A minibinder against an actinomycete GCN5-related N-acetyltransferase

Target, a GCN5-related N-acetyltransferase from Actinomycetes: MTAPCAKCLTDAMRIDLSVDGHPVVVRDLEPADEQAVLAVFAASDDWFVAATGQPSAPGDVQSAYYSLPEGHEFDDKVLLVIEADREIVGFVDALRRYPHSASVGIGTFLIRPEFRRLGIGRTVAQALSAAAAEQDFVQVSAHVVEGWAPGRKFLATLGATFSKPAVPGGIGNRNVGPDEGSKKVIPATFMIG

Starting binder, 63 residues: MTLLELSLKIRKEYRGKVRIRYERKGDIGYAIFISKKTGKVVAIIEFPFDDPNKYTVKEYPLK

The two are predicted to dock like this:
């Protein structure tokens, strides 16, 4: 039995792009990035409140890092930062082989509001999809919190097919503080390759 | 050492040797490391959610 090459995941991910004349880099999360990532989270507190019922907190980086569905390895988790003009403006939390072996699951894809209208998100998502296709993935699985229009619009521009709202499982089920009720999500998939 | 630094170091050192169960209970995060070979818990990292760098590491079965 041959698992996907661990070297393909452990090679330092770096994708250099140009969006509207600005250099954009997508690369692996490093420890020095933590404060900038927390600033991205804080700038997205409306999403965090919609998704979890509360604003982001310092532990949310650790939650992204350690949240693995049963049956997954550390190597399946992919945490990336997005830089624009050498400034960290975004964060991606993805999981290889989720919900099945030919799919990549997206748990979180955030860009600071002031950078959203520049086409960075679409260009990064397309580049990451191409990279996943080179590793023989054929599908991206994502979700959007029910009623979160910005997320739904973004996924639609990527060509996603949406399913009926559901209670999140696996990558979409973030641990939340006490007294949280379940939040419904709209599952989305799109084919790559 | 920050918790993120420790976590990335653990990922490199224990690649393929442990599985991880993660739980958040209120304001505390728990990362539970389980040996794939023995099936036993070998360590728990416990951290305050509002200040992860005040984490503790509990090793088992060291007692």
């Amino acid at each position: 039995m041959t698992a996907p090459c661990a070297k393909c995941l452990t090679d330092a991910m770096r994708i250099d792009l140009s969006v509207d004349g600005h250099p954009v880099v997508v690369r692996d999360l490093e420890p020095a990035d933590e404060q900038a990532v927390l600033a991205v989270f804080a700038a997205s507190d409306d999403w965090f409140v919609a998704a979890t019922g509360q604003p982001s907190a310092p532990g949310d980086v650790q939650s992204a890092y350690y949240s693995l569905p049963e049956g997954h390895e550390f190597d399946d988790k992919v945490l990336l930062v997005i830089e624009a003009d050498r400034e960290i403006v975004g964060f991606v939390d993805a999981l290889r082989r989720y919900p099945h072996s030919a799919s990549v699951g997206i748990g979180t894809f955030l860009i600071r509001p002031e950078f959203r209208r520049l086409g960075i998100g679409r260009t990064v998502a397309q580049a990451l999809s191409a990279a996943a296709a080179e590793q023989d993935f054929v599908q991206v699985s994502a979700h959007v919190v029910e009623g979160w229009a910005p997320g739904r619009k973004f996924l639609a521009t990527l060509g996603a097919t949406f399913s009926k709202p559901a209670v999140p499982g696996g990558i979409g089920n973030r641990n939340v503080g006490p007294d949280e009720g379940s939040k419904k999500v709209i599952p989305a998939t799109f084919m790559i390759g | 050492m920050t918790l993120l630094e420790l976590s990335l170091k653990i990922r490199k050192e224990y690649r393929g040797k442990v599985r991880i169960r993660y739980e958040r209970k209120g304001d505390i995060g728990y990362a539970i490391f389980i040996s794939k070979k023995t099936g036993k818990v070998v360590a728990i990292i416990e951290f305050p959610f509002d200040d992860p760098n005040k984490y503790t590491v509990k090793e088992y079965p060291l007692k």

The site centres on a helical stretch of the target that carries Q62, S63, Y65 and Y66, flanked by target L29, P31 and E34 and by target E73, F74 and D75. The binder's first helix lies across this surface, presenting L3, L4, S7, L8 and R11. Its strands gather I20, Y22, A31, F33 and F47 around target Y66, and a loop bearing F49 and P52 covers target A57 to D60.

Each step edits the binder and is compared with the running best, which is at first the starting design. All structures and outcomes are computed, so statements about binding describe the quality of a predicted interface and rest on no experiment.

1. L3T+F47Q comes out far behind in the prediction. Binder L3, on the helix, and F47, on the third strand, both lie against target Q62, and F47 also meets target Y66. The threonine only grazes the target, while the glutamine keeps Q62 but gives up Y66. Loss of nonpolar cover over these residues is a likely cause, though the cost cannot be divided between the edits. Neither is kept.

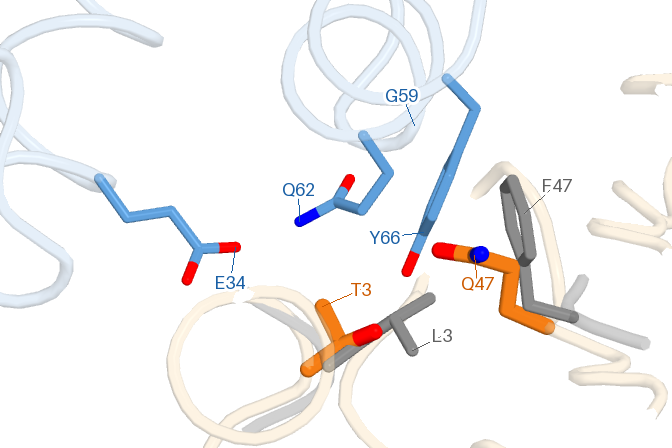
L3T+F47Q beside target E34, G59, Q62 and Y66, with old side chains in gray, new ones in orange and target residues in blue. Each close-up shows one of several predicted models, with close polar atoms joined by dashes; the text goes by what most predictions agree on, which may be fewer bonds.

2. I45V+D50N leaves predicted binding essentially unchanged. Binder position 45, on the third strand, makes only glancing contact with target Y66, and loop position 50 does the same with target A57 and P58, both before and after. Removing a methyl group and a charge at such marginal positions seems to matter little. The starting design remains the running best.

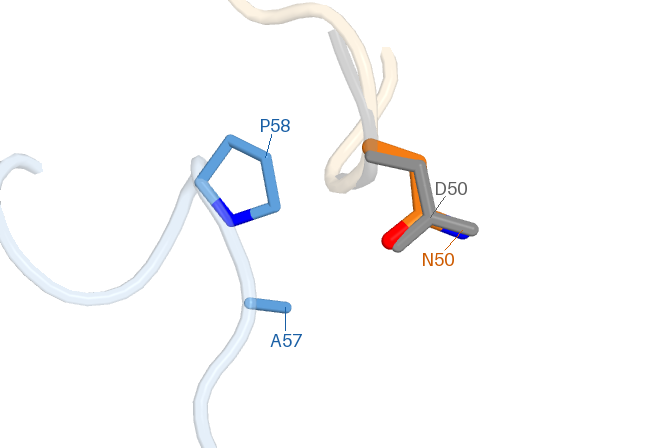
D50N near target A57 and P58.

3. S7L+R24E is predicted to destabilize the complex. Binder S7 sits against target Y65 and Y66 and forms a hydrogen bond with Y66. Leucine extends the contact to target F74 but has no hydroxyl for that bond. Position 24, on the first strand, stays at the fringe with either charge. The lost hydrogen bond is a plausible explanation, although this pair cannot establish it, and both edits are dropped.

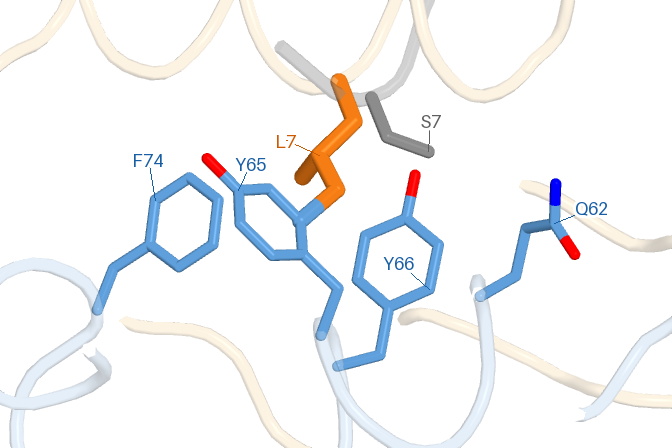
S7L among target Q62, Y65, Y66 and F74.

4. With F49E, predicted binding is reduced. The ring of this binder loop residue rests on target A57, G59, D60 and S63. Glutamate preserves the backbone hydrogen bond to G59 and adds a bond to S63, but it forfeits the packing and brings a negative charge close to D60. The new polar contact apparently cannot pay for those changes, and F49 stays.

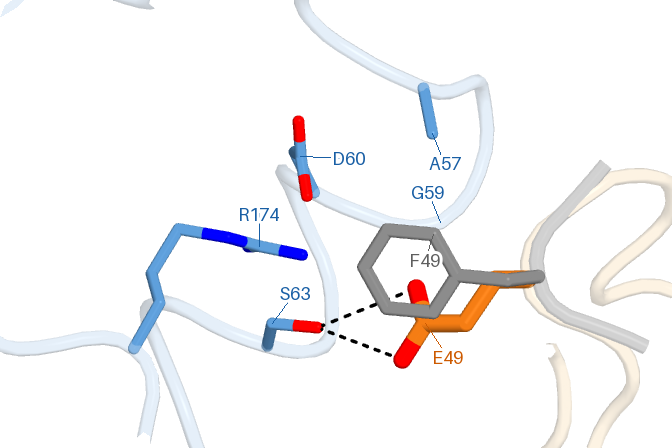
F49E with target A57, G59, D60, S63 and R174.

5. L3Y is expected to give a much weaker binder. Tyrosine retains the leucine's contact with target Q62 and adds one with target Y66, so the contacts alone do not explain the result. A large, rigid ring may be hard to accommodate at this end of the binder helix. The edit is discarded.

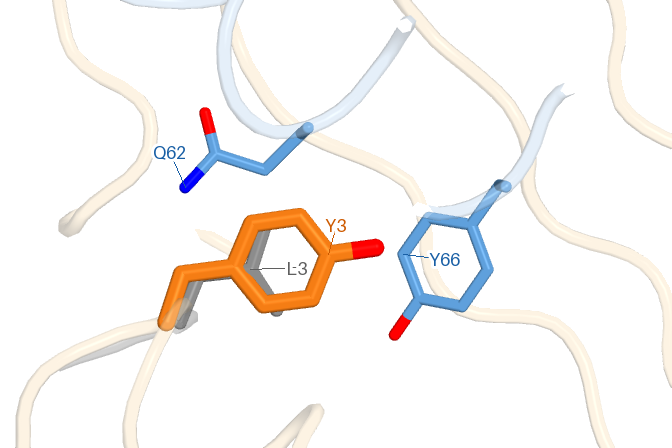
L3Y next to target Q62 and Y66.

6. L8Y comes out ahead in the prediction. Like leucine, the tyrosine reaches from the binder helix to target P31 and Y65, and it also forms a hydrogen bond with the backbone of target L29. Nearby, binder L4 trades target L29 for Y65, while binder F33 loses its packing against target Y66. Aromatic faces generally pair well with proline rings, so either the ring or the new bond could supply the gain. L8Y is carried forward.

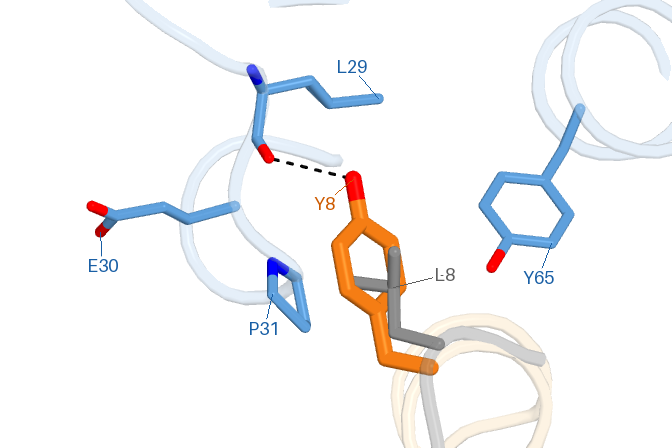
L8Y with target L29, E30, P31 and Y65.

7. K36Y makes no appreciable difference to predicted binding. The lysine, in a binder loop, forms a salt bridge with target E73, whereas tyrosine merely brushes target H72 and E73. Binder F33 regains its contact with target Y66. The ion pair may be worth little, as is common where water competes at the rim of an interface. The running best keeps K36.

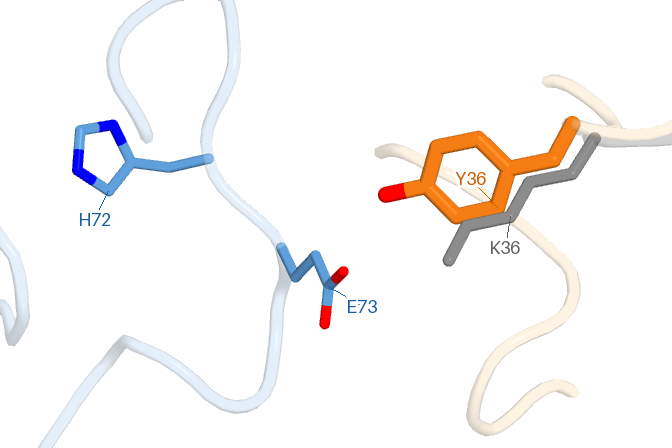
K36Y near target H72 and E73.

8. Y8L+F47Y falls behind the running best in the prediction. Restoring leucine removes the hydrogen bond to the target L29 backbone and undoes the favorable edit of step 6. Binder Y47 lies against target Q62 and Y66 as phenylalanine does, and elsewhere binder Y22 loses its hydrogen bond to target S63. The reversal may be enough to account for the decline, which leaves the effect of F47Y uncertain. Neither edit is retained.

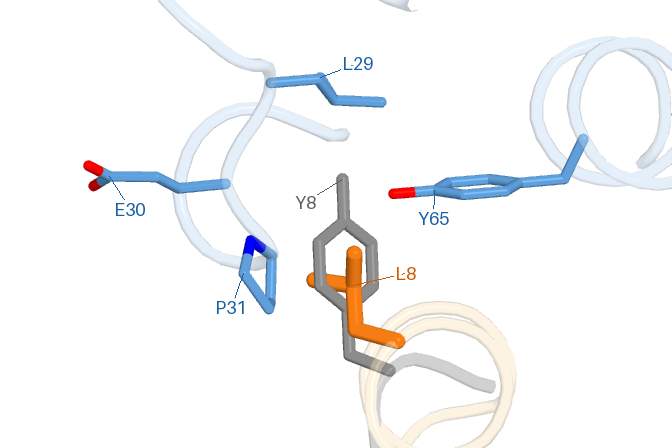
Y8L with target L29, E30, P31 and Y65.

9. S7L, made alone, reduces predicted binding. Leucine still touches target Y65 and Y66 and keeps a backbone hydrogen bond to Y65, but the side-chain bond to Y66 disappears, as it does in step 3. Binder L4 also loses its packing against target Y65. The position appears to suit a small hydroxyl-bearing residue better than a larger hydrophobic one, and serine stays.

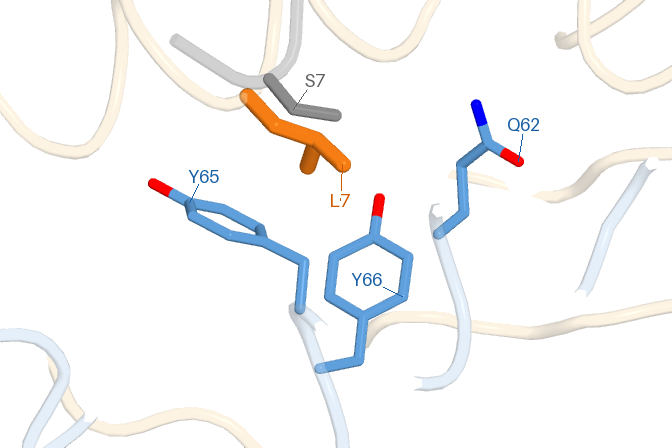
S7L beside target Q62, Y65 and Y66.

10. After Y8F, predicted binding is about the same. Phenylalanine cannot form the hydrogen bond to the target L29 backbone, yet it lies against target L29, E30, P31 and Y65. Since the two aromatic residues perform alike and leucine trails tyrosine, the ring probably matters more than the hydroxyl. Y8 remains in the running best.

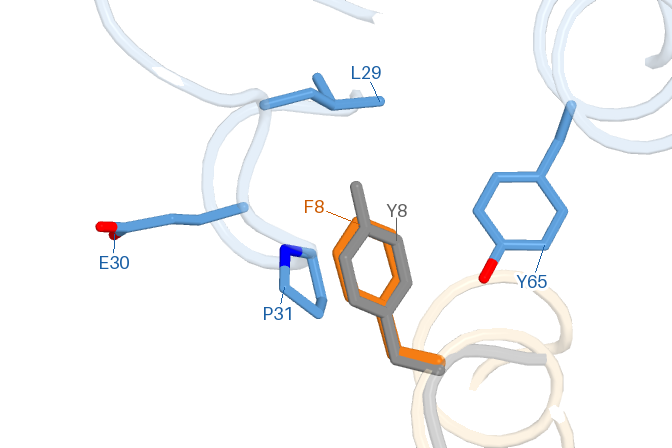
Y8F with target L29, E30, P31 and Y65.

11. R11Y is predicted to stabilize the complex. In the running best, this helix arginine rests on target F74, bonds to its backbone and forms a salt bridge with target D75. Tyrosine keeps the packing against F74 and makes a hydrogen bond to D75 in place of those polar contacts. A rigid aromatic side chain may fit the target's phenyl ring better, and it costs less to withdraw from water than a charged one. R11Y joins L8Y in the running best.

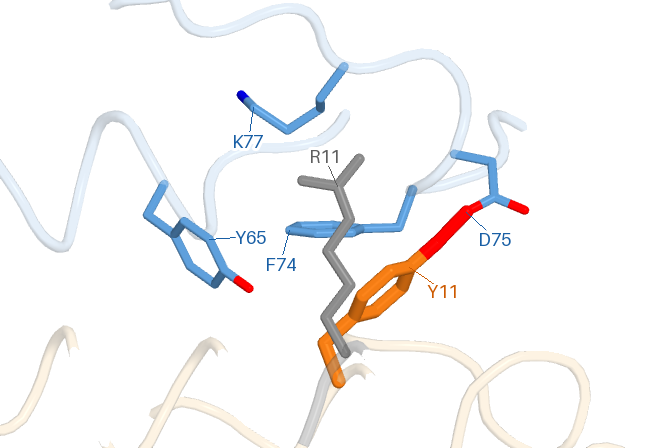
R11Y among target Y65, F74, D75 and K77.

12. L3Y, applied to the design carrying Y8 and Y11, comes out behind in the prediction. The ring again adds target Y66 to the contact with target Q62, and here the neighboring binder L4 loses its hold on target V61. This could mean that the bulkier residue disturbs the seating of the helix. As in step 5, touching more of the target brings no benefit, and L3 is kept.

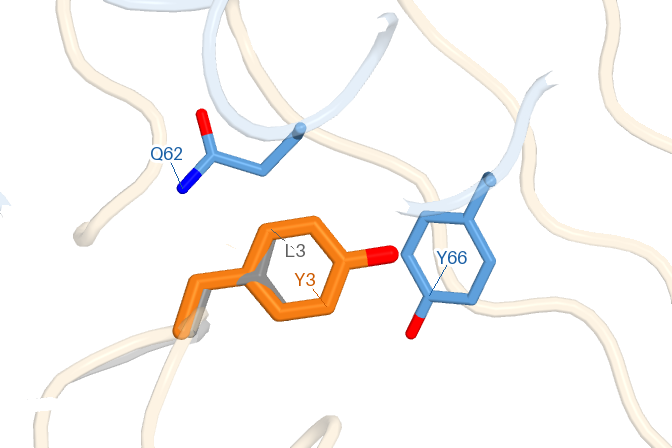
L3Y alongside target Q62 and Y66.

13. With F33Y+A43T, predicted binding is improved. On the binder's second strand, Y33 lies against target Y66 and adds a hydrogen bond to it that phenylalanine cannot make. Position 43, on the third strand, has no consistent target contact as either alanine or threonine. Meanwhile binder Y11 gains packing against target D75, and binder R15 loses its salt bridge to that residue. The new bond to Y66 is the most direct explanation, but an indirect contribution from T43 cannot be excluded. Both edits are carried forward.

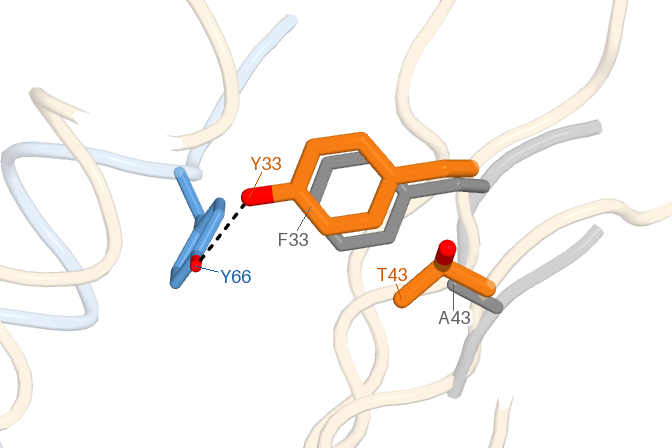
F33Y+A43T shown with target Y66.

14. Y11R is expected to yield a weaker binder. Tyrosine lies against target F74 and D75 and hydrogen-bonds to D75, while the restored arginine keeps only the contact with F74. The result agrees with step 11: a nearby carboxylate does not necessarily make a positive side chain the best partner. Y11 stays.

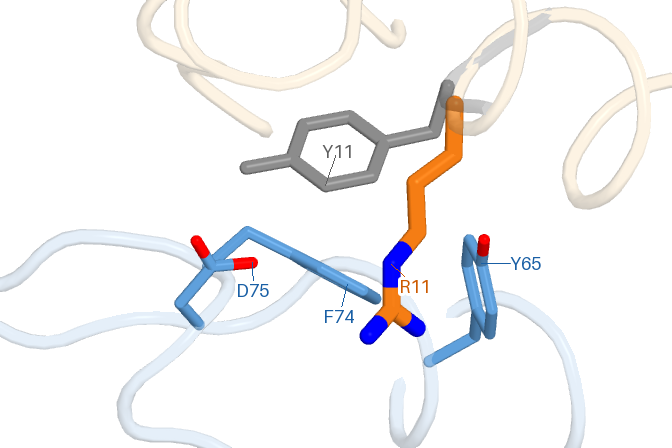
Y11R with target Y65, F74 and D75.

15. Y11V+D50N lowers predicted binding. Valine still meets target F74, but it is short and nonpolar, and both the packing and the hydrogen bond with target D75 are lost. Binder Y33 also ceases to pack against target Y66. Binder N50 remains peripheral, as in the neutral pair of step 2, so position 11 is the likelier source of the decline, though it is not isolated here. The running best is unchanged.

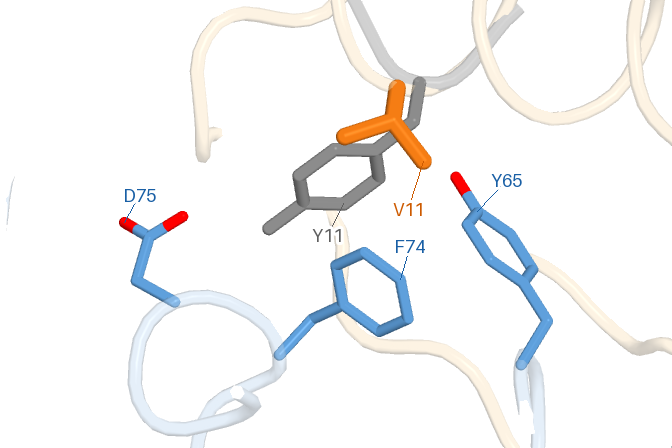
Y11V with target Y65, F74 and D75.

16. R24S comes out roughly level in the prediction. From the binder's first strand, arginine skims target N175 and P178, and serine is just as loosely placed near target N175 and V176. Elsewhere, binder L4 and S7 gain hydrogen bonds to target Q62 and binder F49 reaches target R174, while binder P52 loses its packing on Q62. These shifts bring no evident net gain, and the edit is not adopted.

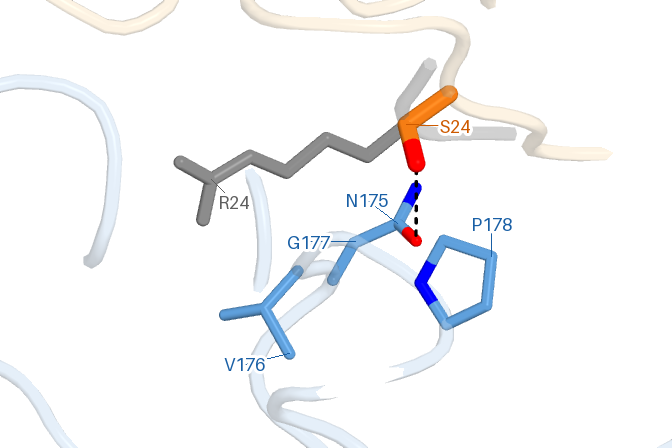
R24S near target N175, V176, G177 and P178.

17. L4E is predicted to destabilize the complex severely. This leucine of the binder helix nestles among target P31, E34, V61 and Y65. Glutamate loses V61 and places its charge near that of E34. The disturbance spreads: binder Y8 loses its bond to target L29 and its packing on target Y65, and binder Y33 loses its bond to target Y66. Charge repulsion in a largely nonpolar setting is the probable cause. L4 is retained.

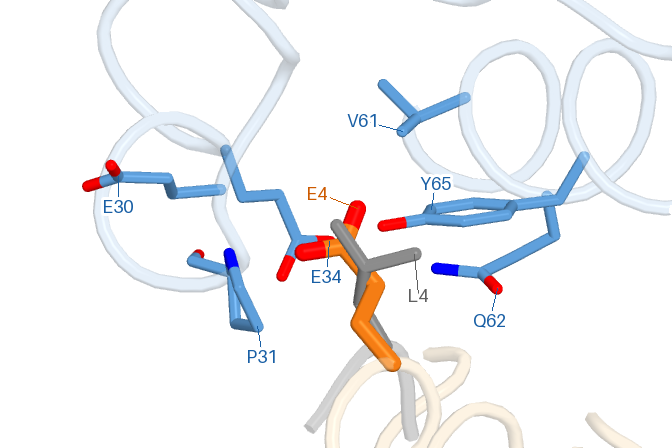
L4E among target E30, P31, E34, V61, Q62 and Y65.

18. With L4V+F47Y, predicted binding is greatly reduced. The shorter valine keeps target P31, E34 and Y65 but no longer reaches V61, while binder Y47 retains the contacts with target Q62 and Y66. Binder S7 loses its packing and backbone bond with target Y65, and binder I20 comes away from target Y66. An underfilled space at position 4 could unsettle the helix, but F47Y also appears in the unfavorable pair of step 8 and may share the cost. Neither edit is kept.

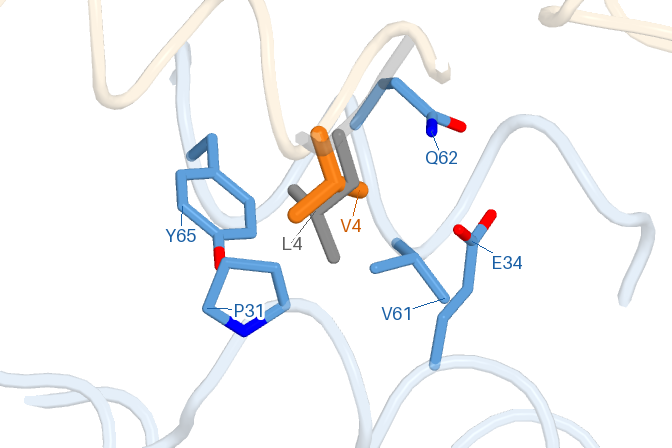
L4V among target P31, E34, V61, Q62 and Y65.

The best design overall is that of step 13, which carries L8Y+R11Y+F33Y+A43T. It comes out far ahead of the starting design in the prediction, and its interface is modelled with confidence.

Final binder: MTLLELSYKIYKEYRGKVRIRYERKGDIGYAIYISKKTGKVVTIIEFPFDDPNKYTVKEYPLK

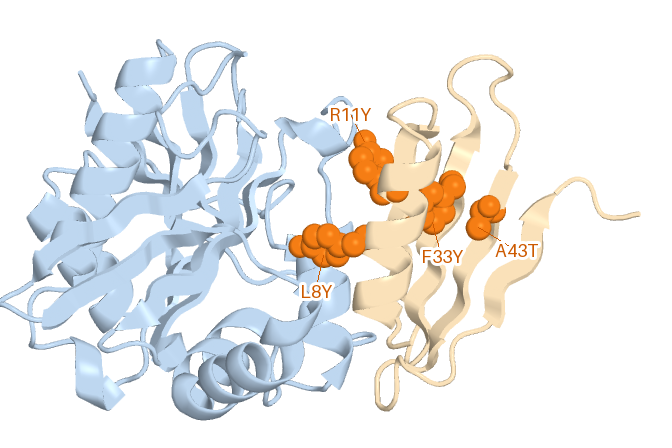
The whole final complex, with the target in pale blue, the binder in pale orange and the side chains that differ from the start as orange spheres.

For this target, the predictions favor a binder that surrounds target Y65 and Y66 with close packing and uncharged hydrogen-bonding groups. On the binder helix, they favor leucine at position 3 against target Q62, leucine at position 4 reaching target V61, and a small serine at position 7 bonding to target Y66. Position 8 does best with an aromatic ring, tyrosine or phenylalanine, against target P31 and Y65. At position 11, tyrosine engages both target F74 and D75 and is preferred to arginine.

Beyond the helix, the favored design sets I20, Y22, A31, Y33 and F47 around target Y66, although the first three are never varied and the support for Y33 comes jointly with T43. Binder F49 supplies a ring over the target surface around G59. Binder positions 24, 36, 45 and 50 appear more tolerant, at least of the edits that leave the prediction level.

The predictions argue against acidic residues at binder positions 4 and 49, which face target E34 and D60, and against tyrosine at position 3 or leucine at position 7. Smaller side chains at positions 3, 4 and 11 and replacements of F47 also fare poorly, though only paired edits test them. Across the site, the fit of a side chain appears to count for more than how many target residues it touches.